The binder covered a patch of the tyrosine recombinase XerC where a helix, polar at one end and nonpolar at the other, lies beside loops and strands bearing basic side chains. Nothing here was made or assayed; all structures and outcomes are computed predictions.

Target sequence: MSQNASTSQLTSWQEGWLNWLRAERNYADHTLDGYARDVEIYLSFLHANGGTYTPPDRHDFRAFLASQQADDLGHATLARRVSAVRNFYRFGVRNGYLGDTDISWMKPPKRPHVIPKDLPQTDIKDILRIIETSGQPEWQQKRDIGFLMLLYGCGLRLSEALSLTAADIPLSNWLQITGKGGKTRDVPVLKAVADAVEDAAKACPFQPEGGESFWRSNRGGPLNARAVQRMVEAIRLKLGLPAHVTPHTLRHAFATHLLAGGGDLRAIQQLLGHASLSTTQRYTHVDSDQLLNVHKQTHPRAK

Starting binder: MSEEFREFLERLTKEEQLELLSDLHQVYQRLYLIKKKLKEKGAPEKYVKAVERAMGEVDDIEQDVMVFMFEKLYEERQ

The predicted pose of the binder on its target:
Amino acid sequence: MSQNASTSQLTSWQEGWLNWLRAERNYADHTLDGYARDVEIYLSFLHANGGTYTPPDRHDFRAFLASQQADDLGHATLARRVSAVRNFYRFGVRNGYLGDTDISWMKPPKRPHVIPKDLPQTDIKDILRIIETSGQPEWQQKRDIGFLMLLYGCGLRLSEALSLTAADIPLSNWLQITGKGGKTRDVPVLKAVADAVEDAAKACPFQPEGGESFWRSNRGGPLNARAVQRMVEAIRLKLGLPAHVTPHTLRHAFATHLLAGGGDLRAIQQLLGHASLSTTQRYTHVDSDQLLNVHKQTHPRAK
Amino acid sequence: MSEEFREFLERLTKEEQLELLSDLHQVYQRLYLIKKKLKEKGAPEKYVKAVERAMGEVDDIEQDVMVFMFEKLYEERQ
Repeated sequence: MSQNASTSQLTSWQEGWLNWLRAERNYADHTLDGYARDVEIYLSFLHANGGTYTPPDRHDFRAFLASQQADDLGHATLARRVSAVRNFYRFGVRNGYLGDTDISWMKPPKRPHVIPKDLPQTDIKDILRIIETSGQPEWQQKRDIGFLMLLYGCGLRLSEALSLTAADIPLSNWLQITGKGGKTRDVPVLKAVADAVEDAAKACPFQPEGGESFWRSNRGGPLNARAVQRMVEAIRLKLGLPAHVTPHTLRHAFATHLLAGGGDLRAIQQLLGHASLSTTQRYTHVDSDQLLNVHKQTHPRAK
Repeated sequence: MSEEFREFLERLTKEEQLELLSDLHQVYQRLYLIKKKLKEKGAPEKYVKAVERAMGEVDDIEQDVMVFMFEKLYEERQ
């Protein structure tokens, strides 16, 4: 396991913590072994992902929870692991291994007999910002934004969105989709979606024609489902979103936010305008703080 | 989507339509997790395929509801 210069400090902290549990809390040996393992799993996750050991970071912790859920970890085991990590940090604060800091937010997820229904609107805005600030070439950013707008704004299946051809561009008010079993349907295309797809088309350095796939991979071949799944997985990990977030999940979440009015079309168009503002575009007088206040969703901190 | 189902959806409030979407999505996600577990545990392919078929049926309903609701949104904006 690769470790940095603070490894000996972490080791001393872990040893002191386990000694305290044994001597002063009377934990049984098998419980101590489990707790030790749980903390090591967390610290190893931070190391592998460039996370912060002190002070603990909410985003790192959320990403950790997501990684554990992806491994099909049972709720009871995950809850024990979170308890061990929280206990470790509480000991650290009380015994001077880190400064006074609030760790009350370190909680296990609720019992998962029910899958979370929707992503918060704030998380959707964060997804768009992740793409905009990704460091990818601008055309790839516009492609990813356009693709997600098509997927959620038209309610398309992943395969249907991927099947768009150069001949379909520019999008009109309606798009004919060939679905399962070869059956066709017409879906309405909102102006914001058409605009995002057009922006992707204009930015694309490859020029597909006729019946060729419209969406292009980084190297110029047809974009495929695996690449989209990898994009969603990367976004999910950066934001600490649950393991069940997939392209289907994004389709549902974006569609329901738009349809419910919480993602007002004008507000989404304004967010896309801000999401397309790069570092170079910040030299103009664009007030992003005003846009952030339009439909800000308050997401209470988990306690 | 059948004309009968369209007429049914027209009788629902917007809130009821969103609730139906949410319930369908929850069922889809539950089936997805079942499929993952079956594959991880090495279940015979025919059972994995059966779950995939169920997912497809739920997705078809979900899509019809979404299309209907987007059509109504489009009418409001035109």

Residues numbered up to 78 belong to the binder, and higher numbers to the target. The binder's second helix lay against target H248, H252, T256 and A260, while its third ran from R157 and R251 to P188 and L259. Each design was built on and compared with the incumbent, the best so far.

## Design 1

In R30→Q + D59→S + D60→S, the old R30 only grazed target H113 and V114. D59 formed salt bridges with R157 and R251 and hydrogen-bonded to H248, while D60 paired with R157 and K180. The design ranked far lower, with no reliable binding pose. Stripping the acids from a basic patch was the likeliest cause, though no change was tested alone.

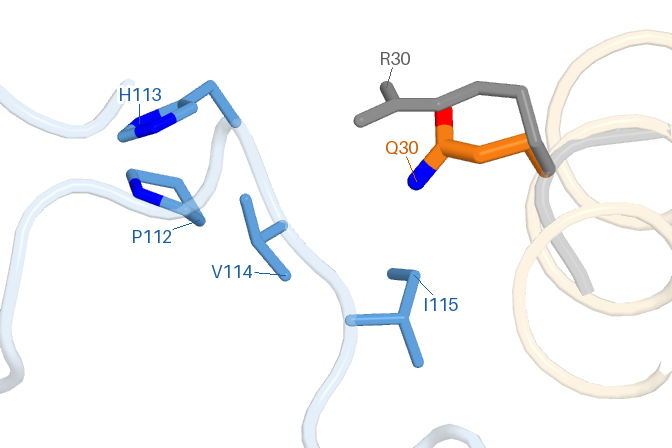
R30→Q near target H113 and V114, with the old side chain gray, the new one orange and target residues blue. The close-ups each come from a single predicted structure, whose polar contacts are dashed; some don't hold up in repeat predictions, and the text doesn't count them.

## Design 2

Y74→R replaced a third-helix tyrosine that hydrogen-bonded to target N173 and packed against W174 and P188. Predicted affinity was essentially unchanged, so the starting binder stayed. The arginine kept W174 and formed a salt bridge with D186, but E62 lost its bonds to R251 and H252. Gains and losses may have cancelled.

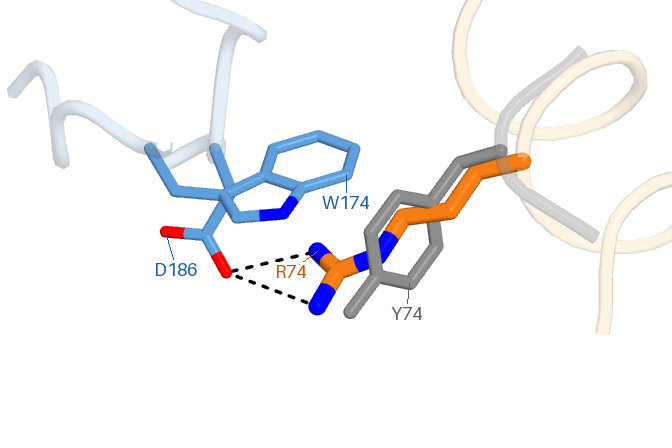
Y74→R with target W174 and D186.

## Design 3

M1→F + H25→L altered the N-terminus, which had no lasting target contact, and a second-helix histidine resting on target H248 and H252. The modelled interaction got stronger, and this became the incumbent. L25 lay against H252, the backbone of L21 hydrogen-bonded to that same histidine, and Q29 moved from T249 to H244. Since F1 also made no steady contact, a better fit of leucine was the more plausible explanation, although it was not isolated.

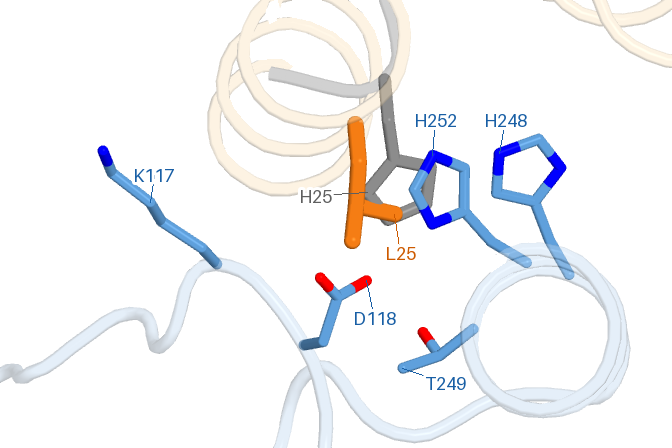
H25→L with target K117, H248 and H252.

## Design 4

E62→Q + L73→H changed two third-helix residues: E62 hydrogen-bonded to target H248, and L73 lay against L259, G262 and G263. The pair was inferior by the score. The binder shifted, with Q62 still bonded to H248 but H73 touching only L259, and Q63 lost its bond to the G155 backbone. Either the lost charge or the reduced packing could have been responsible.

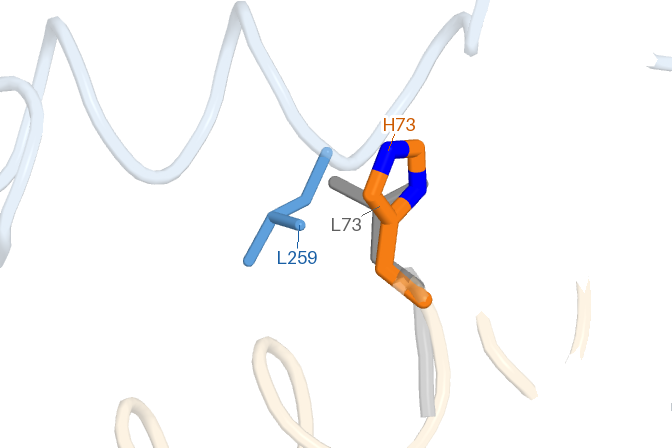
L73→H with target L259.

## Design 5

R77→Q replaced an arginine near the binder's C-terminus that hydrogen-bonded to the backbone of target G262. Predicted affinity was much lower, and the binder could not be placed with confidence. Glutamine is shorter and neutral, so it may have failed to secure this end of the helix.

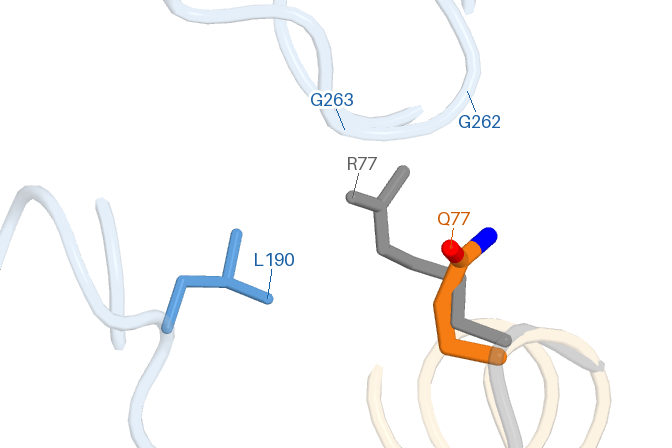
R77→Q with target L190, G262 and G263.

## Design 6

Q29→Y + E62→Q + Y74→R spanned both contacting helices. Q29 touched target I115 and hydrogen-bonded to H244, E62 bonded to H248, and Y74 met N173, W174 and P188. The design ranked much lower and had no dependable pose. Y74→R had been neutral in the starting binder, which cast tentative suspicion on the other two changes.

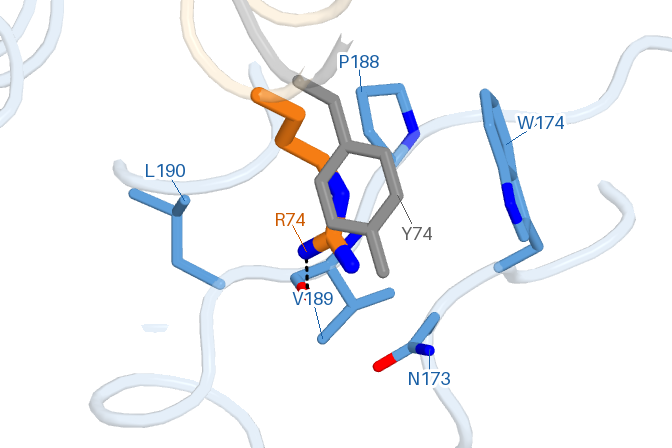
Y74→R with target N173, W174 and P188.

## Design 7

In L25→W + D59→V + E62→Y, the old leucine rested on target H252, D59 paired with R157 and R251, and both acids hydrogen-bonded to H248. The combination was expected to reduce affinity sharply, and no convincing complex emerged. Two large rings may have crowded the target's histidines, while removing both acids would have left nearby arginines less well compensated.

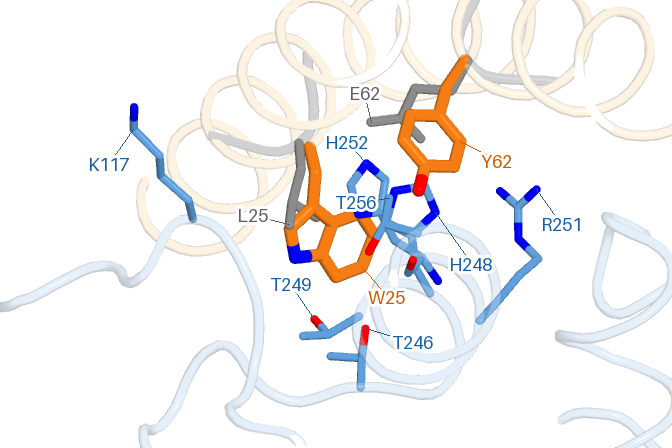
L25→W + E62→Y with target H248, R251 and H252.

## Design 8

E62→Q, on its own, neutralized the glutamate bonded to target H248. The modelled interaction got much weaker. Q62 kept that hydrogen bond, and the only contact lost was distant, between R77 and the G262 backbone. The local contacts did not explain so large a drop, but negative charge near R251 may have mattered even without a direct salt bridge.

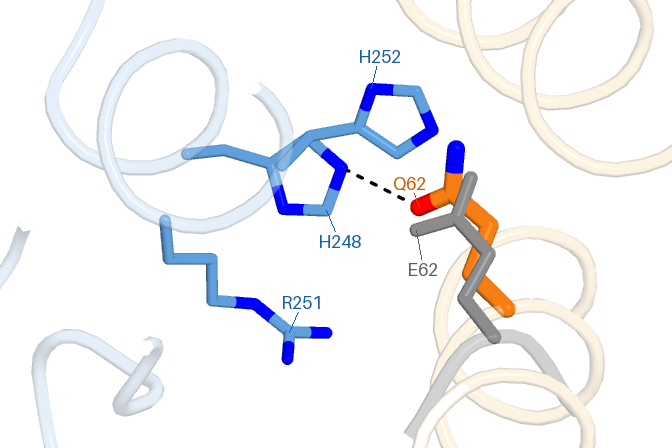
E62→Q with target H248, R251 and H252.

## Design 9

Q29→Y + L73→H replaced the glutamine at target I115 and H244 and the leucine at L259, G262 and G263. By the score this was far inferior, and its pose was uncertain. Rings at both ends of the interface may have been hard to accommodate with the rest of the binder unchanged.

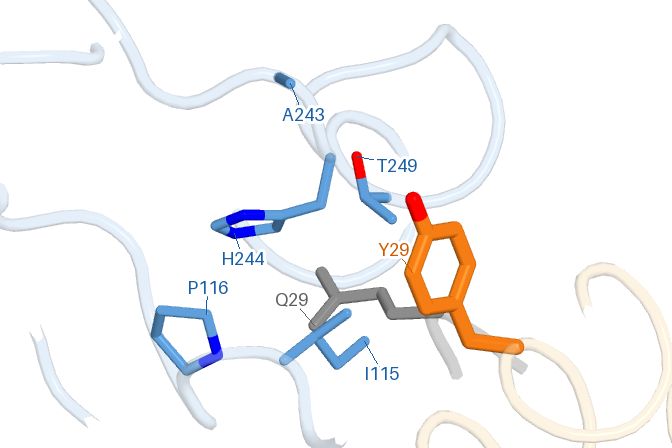
Q29→Y with target I115, P116, A243 and H244.

## Design 10

L18→N + Q29→L + D60→W removed a leucine touching target A260, the glutamine bonded to H244, and an aspartate paired with R157. Predicted affinity fell steeply, with no trustworthy pose. A nonpolar contact had turned polar and two polar contacts nonpolar, so any of the three could have been mismatched.

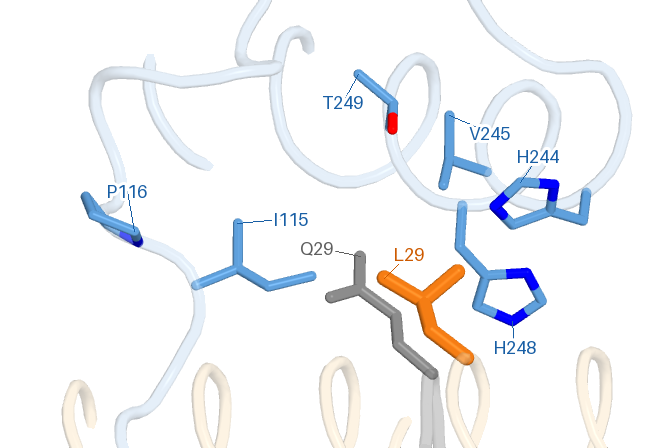
Q29→L with target I115, P116 and H244.

## Design 11

Q29→Y + M69→G + L73→H changed the glutamine at target I115 and H244, a third-helix methionine lying on L259, and the leucine beside L259, G262 and G263. The design ranked far higher and became the incumbent.

The binder settled into a shifted pose. Y29 packed against P116, A243 and H244, while H73 hydrogen-bonded to the G263 backbone and touched L265. G69 made only glancing contact, but L18 gained L259, L21 gained A255, and K14 bonded to the A260 backbone. Only M69→G separated this from design 9, so glycine made the difference in this background. It usually destabilizes a helix, but here removing the side chain probably made room around L259 for a fit that suited both rings.

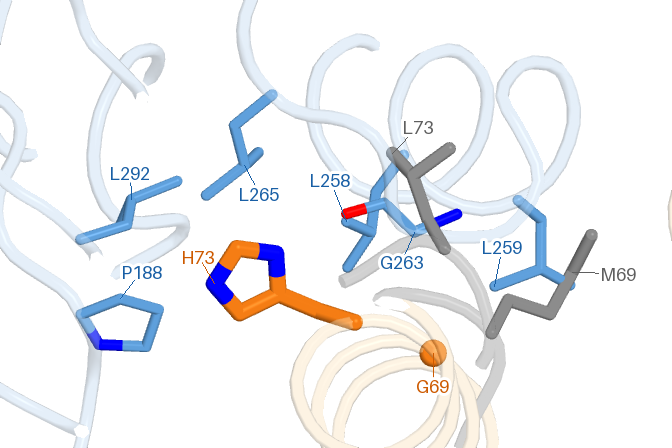
M69→G + L73→H with target L258, L259, G263 and L265.

## Design 12

In Y29→Q + Q63→N + M66→L, the tyrosine had lain on target P116, A243 and H244. Q63 had hydrogen-bonded to R185 and R251, and M66 had nestled among G155, R251, F254 and A255. The result was far inferior by the score. Q29 held only H244, N63 kept its hydrogen bonds but no longer packed against R185, and L66 lost R251. L25 also left P116 and K117. Shorter side chains probably loosened the fit, though their separate effects were unknown.

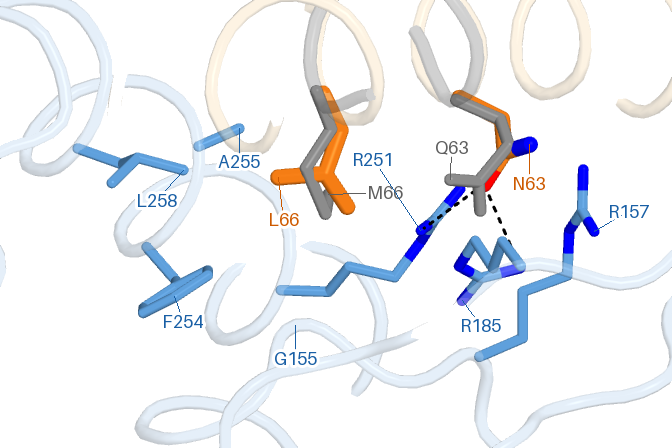
Q63→N + M66→L with target G155, R185, R251 and F254.

## Design 13

L18→V + Q26→F altered second-helix residues that touched target T256, L259 and A260, and I115 and P116, respectively. Predicted affinity was much lower. V18 no longer reached T256, F26 found no new partners, and K14 lost its hold on A260. Valine may have been too short for this site, but the phenylalanine could also have contributed.

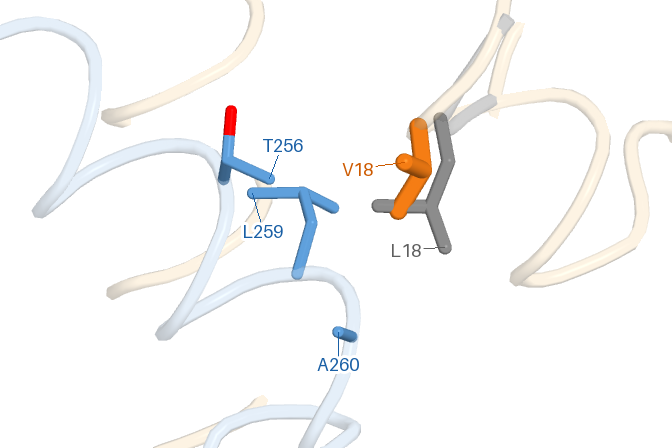
L18→V with target T256, L259 and A260.

## Design 14

L18→E + F70→V + R77→K replaced the leucine on target T256, L259 and A260, the phenylalanine among V187, P188, F254 and L258, and the arginine now bonded to the backbone of L292 and N293. The design ranked far lower and lacked a credible pose. Placing a charge on a largely nonpolar surface and underfilling a hydrophobic pocket were both plausible causes, as was losing the arginine.

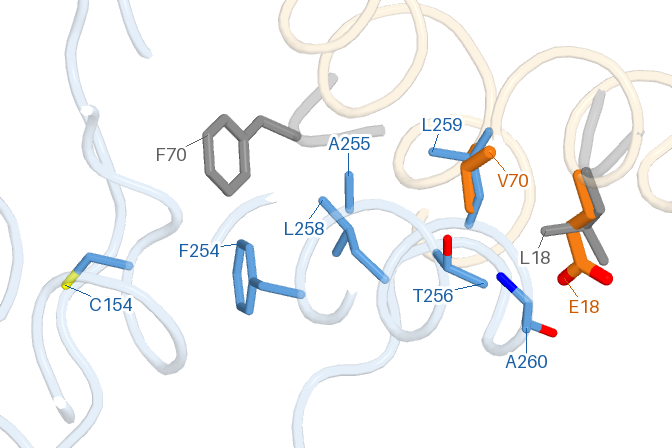
L18→E + F70→V with target F254, L258, L259 and A260.

## Design 15

E76→L replaced a glutamate near the end of the third helix that only brushed target G262. The change was expected to enhance affinity and was carried forward. L76 packed against G263 and D264, and H73 gained P188, although Y32 lost T246. Leucine probably covered the loop better while removing a negative charge near D264.

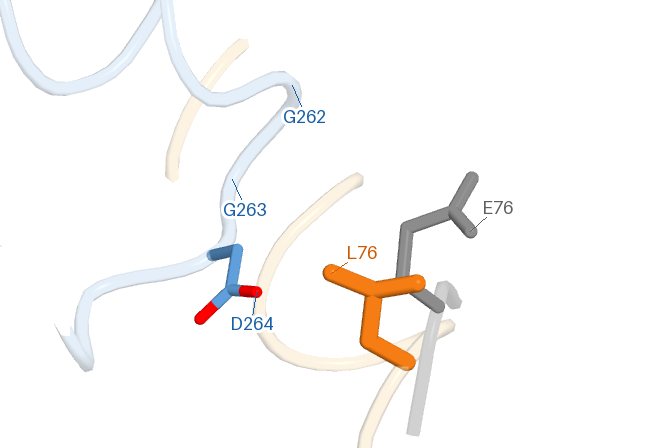
E76→L with target G262, G263 and D264.

## Design 16

E62→Q + Y74→R changed the glutamate that bonded to target H248 and touched H252, and the tyrosine resting on P188. The modelled interaction weakened greatly, leaving no well-defined pose. Given designs 2 and 8, the lost acid was the likelier cause, although the binder had shifted since those comparisons.

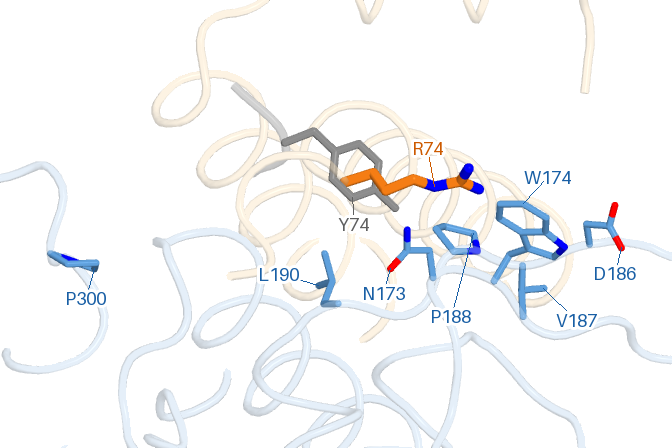
Y74→R with target W174, D186 and P188.

## Design 17

In Y28→K + F70→Y + L76→R, the old Y28 lay on target H248, F70 sat among V187, P188, F254 and L258, and L76 covered G263 and D264. Predicted affinity dropped sharply, and the binder's placement was unresolved. A hydroxyl in the nonpolar pocket, or charges in place of packing side chains, could each have been costly.

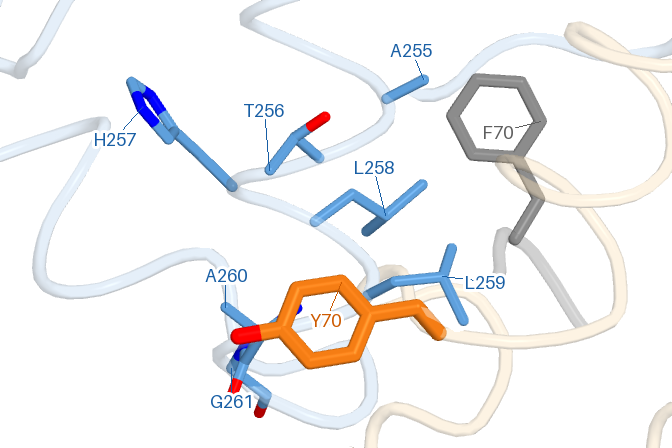
F70→Y with target A255, L258 and L259.

## What the target wants

Design 15 was the best overall, ranking far higher than the start with a confidently predicted interface. It carried M1→F + H25→L + Q29→Y + M69→G + L73→H + E76→L.

Final binder: FSEEFREFLERLTKEEQLELLSDLLQVYYRLYLIKKKLKEKGAPEKYVKAVERAMGEVDDIEQDVMVFGFEKHYELRQ

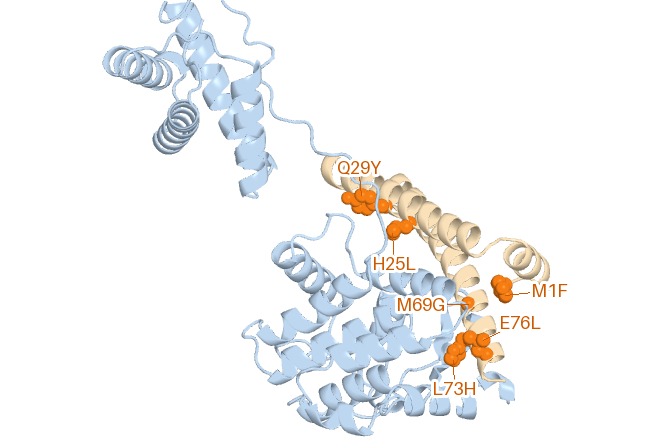
The final complex, with the target pale blue, the binder pale orange and side chains that differ from the start as orange spheres.

The predictions favored acids at binder positions 59, 60 and 62, facing target R157, K180, R251 and H248, with Q63 bonding to R185 and R251. The evidence was clearest at 62, where even glutamine was poorly tolerated.

They also favored nonpolar packing beside this charged patch: L18 and L21 on the target helix around T256 and L259, L25 between P116 and H252, M66 against F254 and A255, and F70 between P188 and L258. Designs that shortened 18, 66 or 70, or made 18 or 70 more polar, all ranked much lower, though always with other changes present.

At the edges, the modelled fit favored Y29 against P116 and H244, and H73 and L76 on the G263 loop. The two rings helped only in the design with glycine at 69, which argued against pairing them with a bulky side chain over L259. Arginine at 77 seemed worth keeping despite its shifting contacts, since glutamine there had greatly lowered predicted affinity.